A serine at the end of a run of three histidines marks the site studied here, a largely β-stranded surface of an inclusion body protein from Flavobacterium. The binder is an antibody Fv with a heavy and a light chain. All structures and binding outcomes are computed, and none has been measured.

Target sequence: MADVIVTLHVDTSKISEKNVDSCSNFGQEPGISNEDFSTLAKVGDTIIWKGVSSSTPETDIVNITKVHHHSGNNVFKEDNMKGHGHPEKVSAAVKKDTNGNHETYTLFFTVYNGEKKRGGQYHIDPKLAINP

Starting binder: VH: DVQLQESGPSLVKPSQTLSLTCSVTGDSIRRFELSWIRKFPGNRLEYMGYVNYGGNAKYNPSLKSRISITRDTSKNQYYLDLNSVTTEDTATYYCANKKGEYWGQGTLVTVSA VL: DIVLTQSPATLSVTPGNSVSLSCRASQSDSDIAHWYQQKSHESPRLLIKYNTFRESGIPSRFSGSGSGTDFTLSINSVETEDFGMYFCQQEKNGLATFGGGTKLEIK

A model of the two together, with the target as the first chain:
Amino acid sequence: MADVIVTLHVDTSKISEKNVDSCSNFGQEPGISNEDFSTLAKVGDTIIWKGVSSSTPETDIVNITKVHHHSGNNVFKEDNMKGHGHPEKVSAAVKKDTNGNHETYTLFFTVYNGEKKRGGQYHIDPKLAINP
Amino acid sequence: DVQLQESGPSLVKPSQTLSLTCSVTGDSIRRFELSWIRKFPGNRLEYMGYVNYGGNAKYNPSLKSRISITRDTSKNQYYLDLNSVTTEDTATYYCANKKGEYWGQGTLVTVSA
Amino acid sequence: DIVLTQSPATLSVTPGNSVSLSCRASQSDSDIAHWYQQKSHESPRLLIKYNTFRESGIPSRFSGSGSGTDFTLSINSVETEDFGMYFCQQEKNGLATFGGGTKLEIK
């Protein structure tokens, strides 16, 4: 059983509600959108979502505030997994496989430039696939 | 320009199967999860179920084993089958992507002897 | 089983006035609601997703708020084109549930 780390990289100097997808990534290969990014894991793994600033890592904070089940069979214990810590990150144990399919979820995050909150809450809708 | 359009019979007899098609233009259905929703007389909406990116469906428990939602990626179409209909299945039927961003115009299906 | 209770069932308003529509969930574990508008002879239209996010193309006079079991759709300075039905929606295990709706009508 392993920890599967999902790191959201955010250009915290430019992000706004209109440009989330162009100002963020999960480190995926060029040509794969955030919506098409799929995290691979196995039943019994723990997925950990965390955020970092790609533009201003020394001062800016990306909080992962919630992961919300969106489609398919819920592979976690509950529909909403809330963030904890500082910076906030989400940790969720995987309970079920996705039966050979990808499922969508919604990742919510907030951004701070230093101590000042930038904008409101942001979201991205990536995927996951869970093997037995 | 994504567009969804329902098609199928407007009249179905009790005990028969209601079969509808949702045709998608403007994008590949590989990029969608698709829901079927119906509106009863009296403006009540009921979510019937959806089919995910991989073609697997999940259904409202109230419809039990009467419902089947499928797709054909080569035709860019989704299908709804509802078995053993009664007059209580009279409704306007909609297809919509699961996020609710795109809706068909709806098709009224009347179940009557 | 989620039950979404919308209130009031009918809301009469003079254009130019502001209104708030209530949606209450029977369970708190979803914590997220979406809002749809449906005008006469039209399909539903997504207005607000994830409690507060306005869908692209939706006028800024529409806003959403709430969390837990209590959700609100606000319309500032109602326009004549806004009259119709408003539905809240939640999801659990991938399946949606709609509220009974609020009819917004001219006073």

Numbering is sequential along each chain. Binder residues are labelled heavy or light, and unlabelled residues belong to the target. Each round makes one or more replacements in the parent, the best design so far.

## Round 1

With light G94→T, binding is expected to decrease relative to the parent. The CDR-L3 glycine only grazes H69 and H70, whereas threonine rests against H70 and S71. The added contact brings no benefit, perhaps because a branched side chain crowds this spot or restricts the loop.

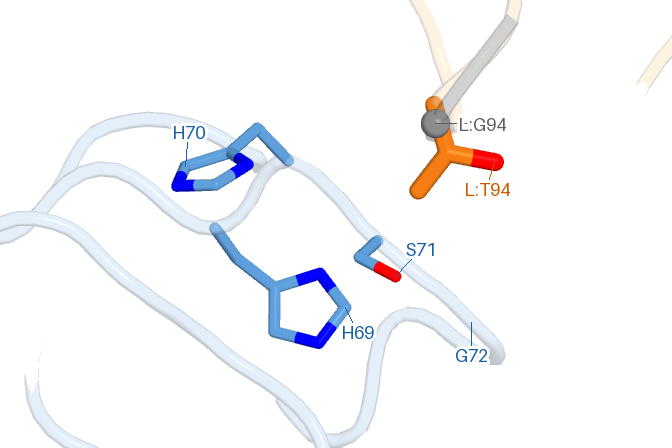
Light G94→T beside target H69, H70 and S71, with the old side chain gray, the new one orange and target residues blue. These views use one predicted model apiece and draw its polar contacts as dashes; the text follows the consensus of the predictions, so the two can differ.

## Round 2

Adding heavy R31→Y + light Y50→V should make binding much weaker. In the parent, heavy R31 in CDR-H1 lightly touches D36, while light Y50 in CDR-L2 hydrogen-bonds to T106 and lies against T106, F108 and H123. The variant has no reliable pose. Losing the tyrosine's ring and hydroxyl is a plausible cause, but the two replacements cannot be separated.

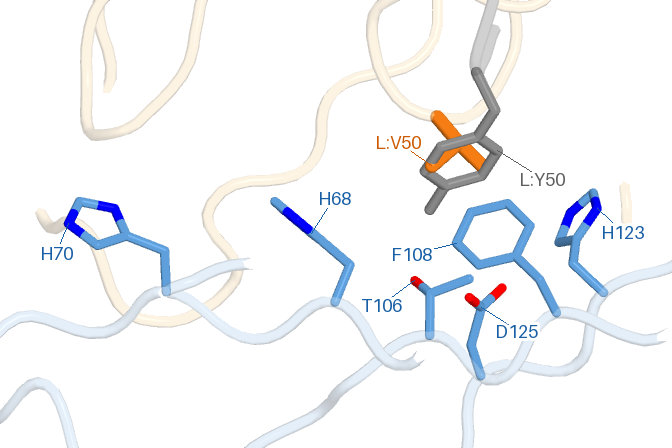
Light Y50→V with target T106, F108 and H123.

## Round 3

The heavy G54→R variant is predicted to associate far less readily than the parent. This CDR-H2 glycine sits at the edge of N101, and with arginine the complex cannot be modelled with confidence. A long, charged side chain may not fit beside that target loop.

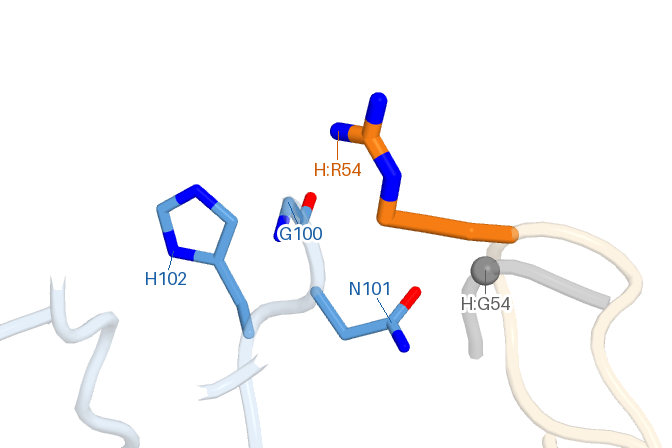
Heavy G54→R near target G100, N101 and H102.

## Round 4

Light F53→I would probably leave binding about unchanged. The CDR-L2 phenylalanine contacts Q121 and H123, and isoleucine keeps only Q121. Elsewhere, light D31 gains a salt bridge with K82. The ring appears dispensable, although the new bridge could mask a loss.

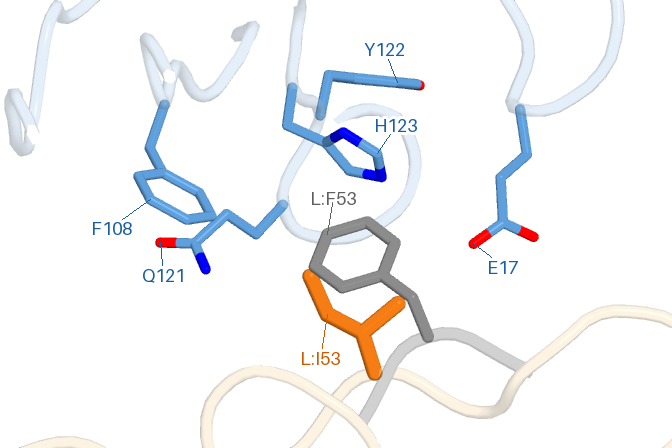
Light F53→I with target Q121, Y122 and H123.

## Round 5

With light I32→L + light Y50→S, the binder is expected to grip the target far more loosely than the parent does. Light I32 in CDR-L1 covers H68 and F108, adjoining the patch under light Y50, and the variant yields no dependable pose. Leucine preserves hydrophobic bulk whereas serine removes a ring, so suspicion falls on the serine, though it is not tested alone.

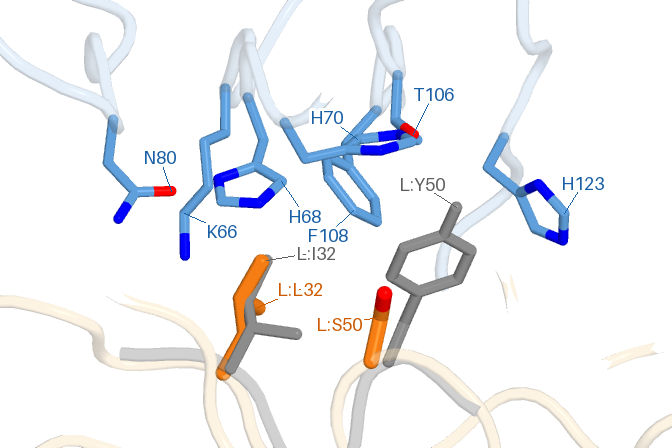
Light I32→L + light Y50→S with target H68, T106, F108 and H123.

## Round 6

Predicted binding falls with light K49→Q. This framework lysine only brushes H123, and glutamine makes no lasting target contact. Heavy Y53 also loses its contact with T104. The lysine may help position the binder indirectly, but its own contact explains little.

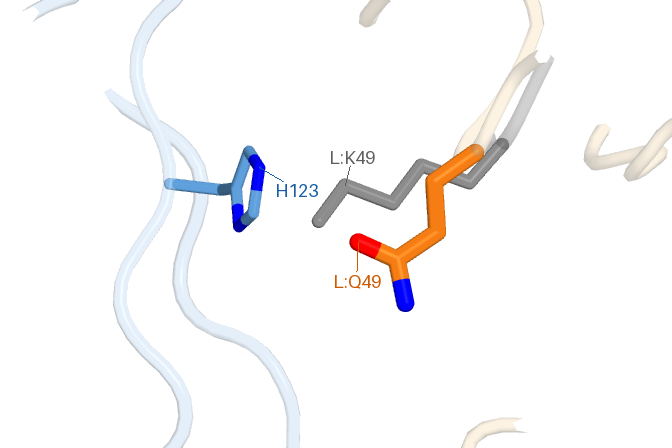
Light K49→Q near target H123.

## Round 7

Adding light F53→S + light E91→Y should make little difference to binding. Serine trades the ring's contacts with Q121 and H123 for a hydrogen bond to H123. In CDR-L3, tyrosine settles against H70, where glutamate only skims H68, H70 and D79. Light position 53 again looks tolerant, although opposing effects could cancel.

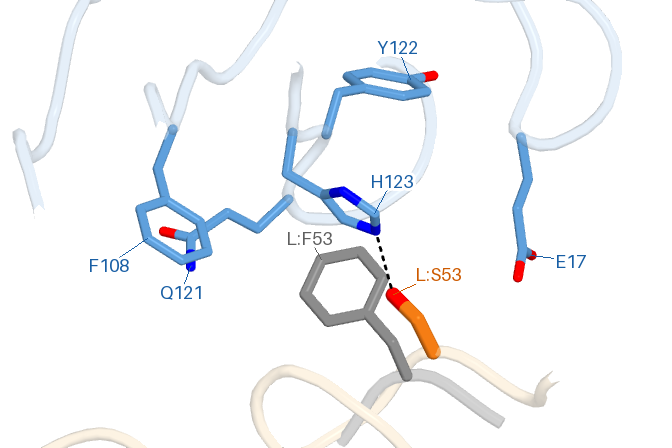
Light F53→S with target Q121, Y122 and H123.

## Round 8

Association is predicted to be much poorer for heavy E33→K than for the parent. The CDR-H1 glutamate hydrogen-bonds to S71, and no convincing pose emerges with lysine. Lysine cannot accept a hydrogen bond from the serine hydroxyl and also reverses the charge, either of which could disrupt the site.

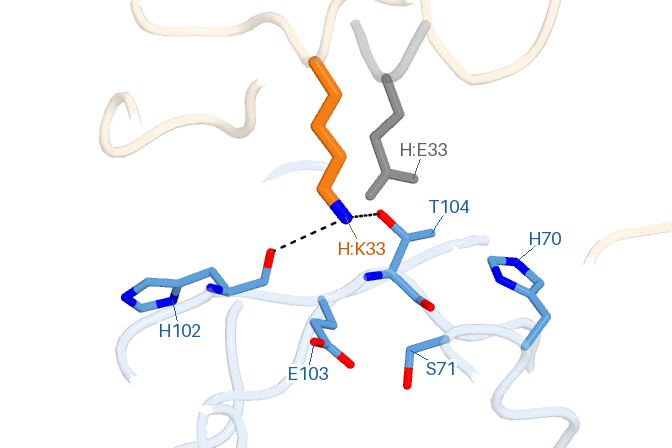
Heavy E33→K with target H70, S71 and H102.

## Round 9

Light D29→L would probably compromise binding severely. The CDR-L1 aspartate hydrogen-bonds to N80 through its own backbone, and the variant cannot be placed reliably on the target. Leucine has the same backbone groups, so the contact does not explain the result. The aspartate may help shape the loop.

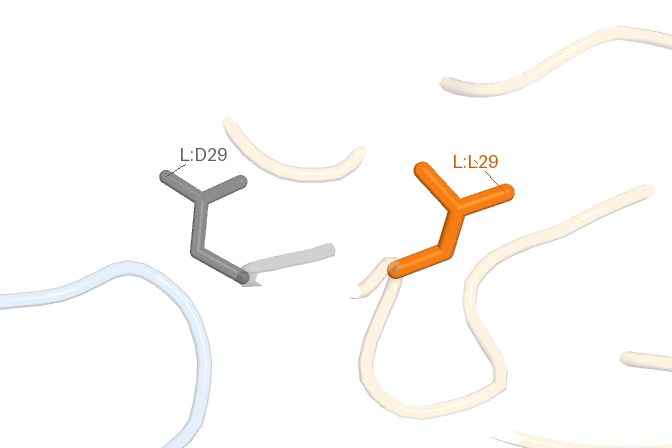
The light D29→L variant laid onto the earlier design's pose, with no target residue close enough to be drawn.

## Round 10

With light I32→S + light E91→Q, the modelled grip is far looser than the parent's, and the pose becomes uncertain. Serine removes the hydrophobic cover over H68 and F108, while glutamine removes a charge at the fringe of H68, H70 and D79. The lost cover seems the likelier cause, but neither replacement is isolated.

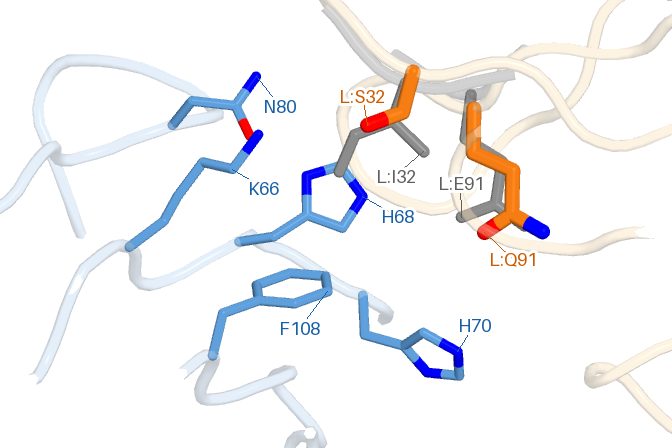
The light I32→S + light E91→Q variant laid onto the earlier design's pose, near target H68, H70 and F108.

## Round 11

With heavy N52→M, binding is expected to increase relative to the parent. The CDR-H2 asparagine makes only glancing contact with N101 and H102, whereas methionine lies against G72. A glycine leaves its backbone exposed, and a flexible, nonpolar side chain probably covers it well. This variant becomes the parent.

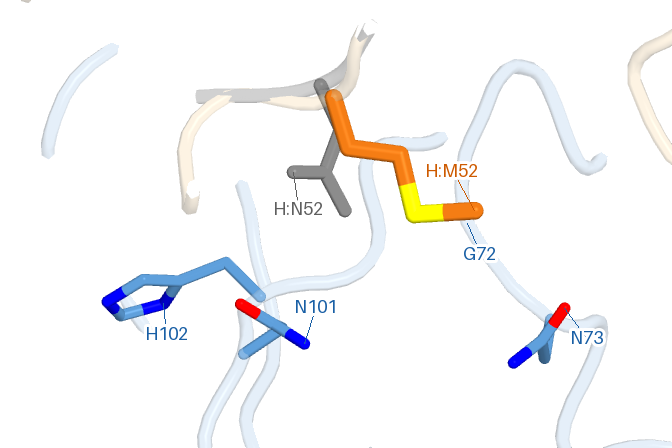
Heavy N52→M with target G72, N73, N101 and H102.

## Round 12

Adding heavy G54→N should make binding tighter. Glycine scarcely reaches N101, but asparagine rests against it and hydrogen-bonds to it through the binder's backbone. Heavy K98 meanwhile loses contact with S71. Taken with round 3, this suggests room for a compact, neutral side chain, although arginine was tried in a different parent. The replacement is carried forward.

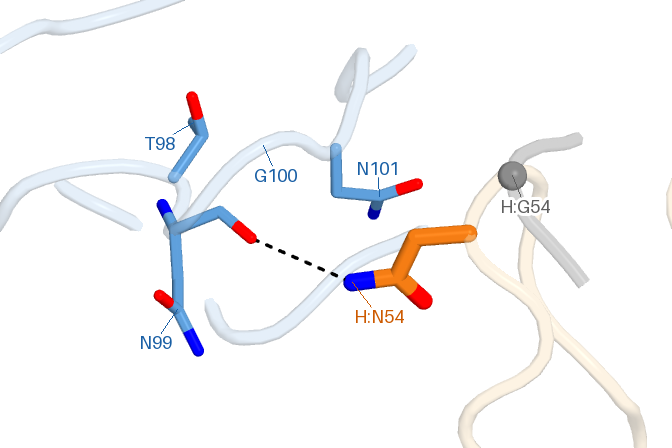
Heavy G54→N with target N99, G100 and N101.

## Round 13

The heavy R30→T + light I32→L variant is predicted to associate more readily than the parent. Neither residue at heavy position 30, in CDR-H1, holds a steady target contact. Leucine retains the contacts with H68 and F108, and light F53 now reaches F108 too. A snugger fit around F108 may account for the gain, but neither replacement can be credited alone. Both are kept, and leucine's presence here points further toward light Y50→S as the problem in round 5.

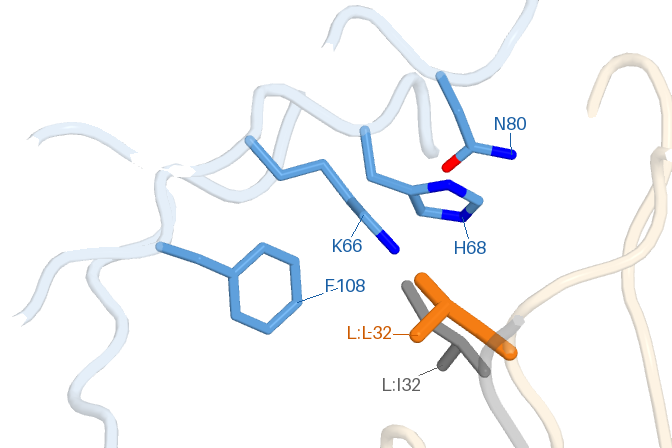
Light I32→L with target K66, H68, N80 and F108.

## Round 14

Heavy Y50→W + light Y50→E would probably impair binding. Heavy Y50 in CDR-H2 lies against S71 and hydrogen-bonds to the G72 backbone, whereas tryptophan merely rests on G72. The light-chain glutamate keeps the T106 hydrogen bond and F108 contact and adds a hydrogen bond to H123, but it brings a negative charge close to D125.

The pose shifts. Heavy E33 picks up the G72 backbone bond, while a salt bridge that the parent has by now formed between heavy R31 and D36 is lost, as are the contacts of heavy M52 with N101 and heavy Y53 with T104. Charge repulsion and the bulkier ring may both contribute.

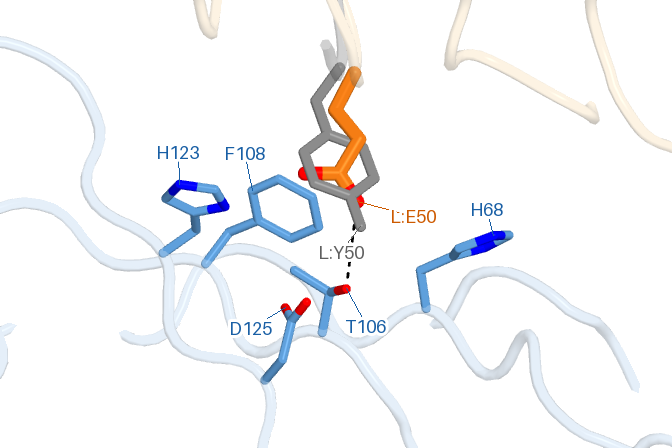
Light Y50→E with target T106, F108, H123 and D125.

## Round 15

With heavy K58→T + light E91→R, the binder is expected to hold the target more loosely than the parent does. The CDR-H2 lysine hydrogen-bonds to the G72 backbone, which the shorter threonine does not reach. Light E91 hydrogen-bonds to H70 in this parent, whereas arginine only grazes H70 and D79. CDR-H2 also rearranges its contacts, gaining some with S71 and H102 while heavy M52 and heavy N54 no longer nestle against N101. Either lost hydrogen bond could underlie the decline.

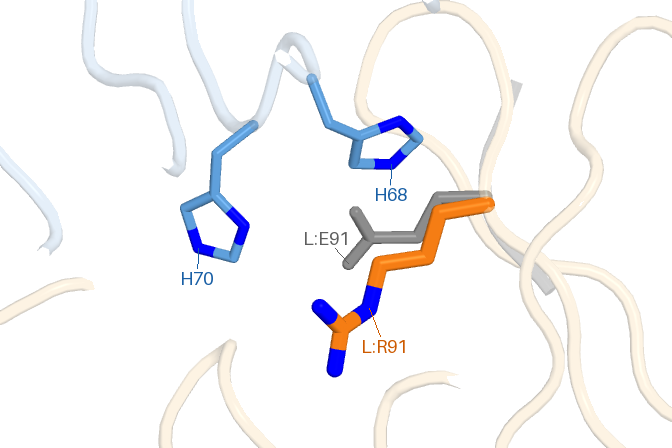
Light E91→R with target H68 and H70.

## Round 16

Predicted binding drops sharply with heavy Y53→E + heavy K98→T. The CDR-H2 tyrosine lies across T104 and K127, and glutamate offers only a salt bridge to K127. In CDR-H3, lysine hydrogen-bonds to the H70 backbone and, in this parent, rests against H70 and S71. Threonine keeps only a hydrogen bond to H70. The new polar contacts apparently fail to replace the lost surface coverage, though each replacement's share is unknown.

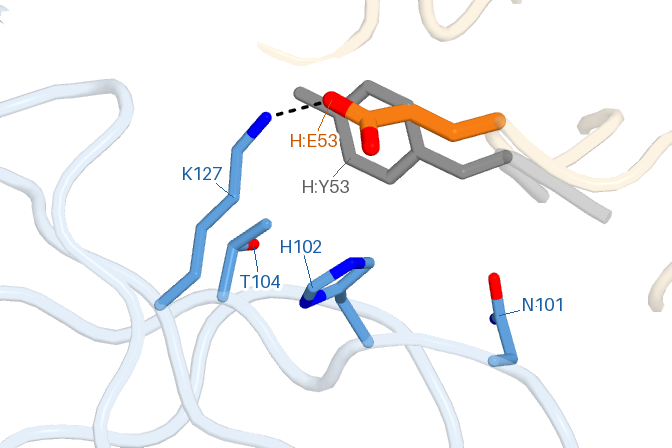
Heavy Y53→E with target T104 and K127.

## Round 17

Adding heavy Y50→A should make binding much weaker. Alanine gives up both the S71 contact and the G72 backbone bond. Heavy E33 and heavy Y53 move against S71, and heavy E33 exchanges its hydrogen bond to S71 for one to the G72 backbone. The heavy R31 bridge to D36 and the heavy M52 contact with N101 disappear. This single replacement suggests that the tyrosine both binds the target and organizes its neighbours.

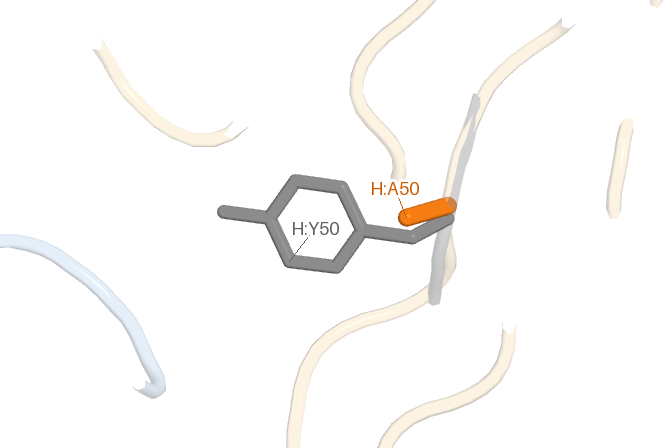
Heavy Y50→A, shown with the old binder laid onto the new pose and no target residue close enough to be drawn.

## The final design

The best design is that of round 13, carrying heavy R30→T + heavy N52→M + heavy G54→N + light I32→L. It is predicted to bind far better than the starting binder, and its interface is modelled with confidence.

Final binder: VH: DVQLQESGPSLVKPSQTLSLTCSVTGDSITRFELSWIRKFPGNRLEYMGYVMYNGNAKYNPSLKSRISITRDTSKNQYYLDLNSVTTEDTATYYCANKKGEYWGQGTLVTVSA VL: DIVLTQSPATLSVTPGNSVSLSCRASQSDSDLAHWYQQKSHESPRLLIKYNTFRESGIPSRFSGSGSGTDFTLSINSVETEDFGMYFCQQEKNGLATFGGGTKLEIK

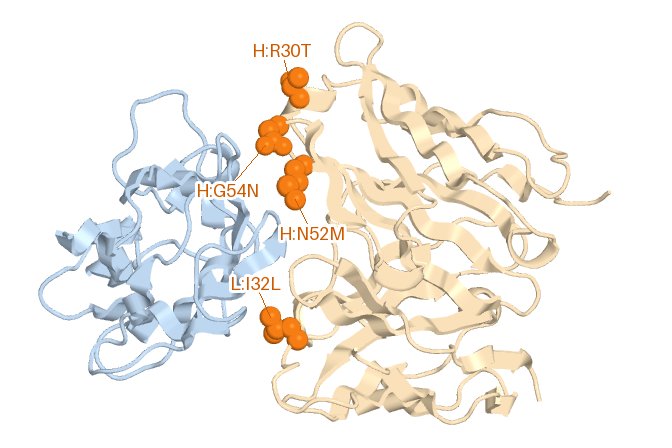
The whole final complex, with the target pale blue, the binder pale orange and side chains that differ from the start as orange spheres.

## What the target favors

The predictions favor a binder that encloses H70, S71 and G72. The clearest preferences are a tyrosine at heavy 50 and a hydrogen-bond acceptor, glutamate, at heavy 33. Lysines at heavy 58 and 98 reach the target backbone, and heavy Y53 covers T104 and K127, although these were only replaced in pairs. The adjoining G72 and N101 surface favors flexible, nonpolar methionine at heavy 52 and compact, neutral asparagine at heavy 54.

On the light chain, the models favor an aliphatic residue at position 32 over H68 and F108, and a tyrosine at 50 over T106 and F108, again on evidence from paired replacements. Light 53 appears permissive. Salt bridges complete the interface, from heavy R31 to D36, heavy K99 to E35 and D125, and light D31 to K66.

The predictions disfavor lysine at heavy 33, arginine at heavy 54, threonine at light 94, smaller side chains at either position 50 and, tentatively, a negative charge near D125. They also favor retaining light D29 and light K49, whose replacements cost more than their direct contacts would suggest.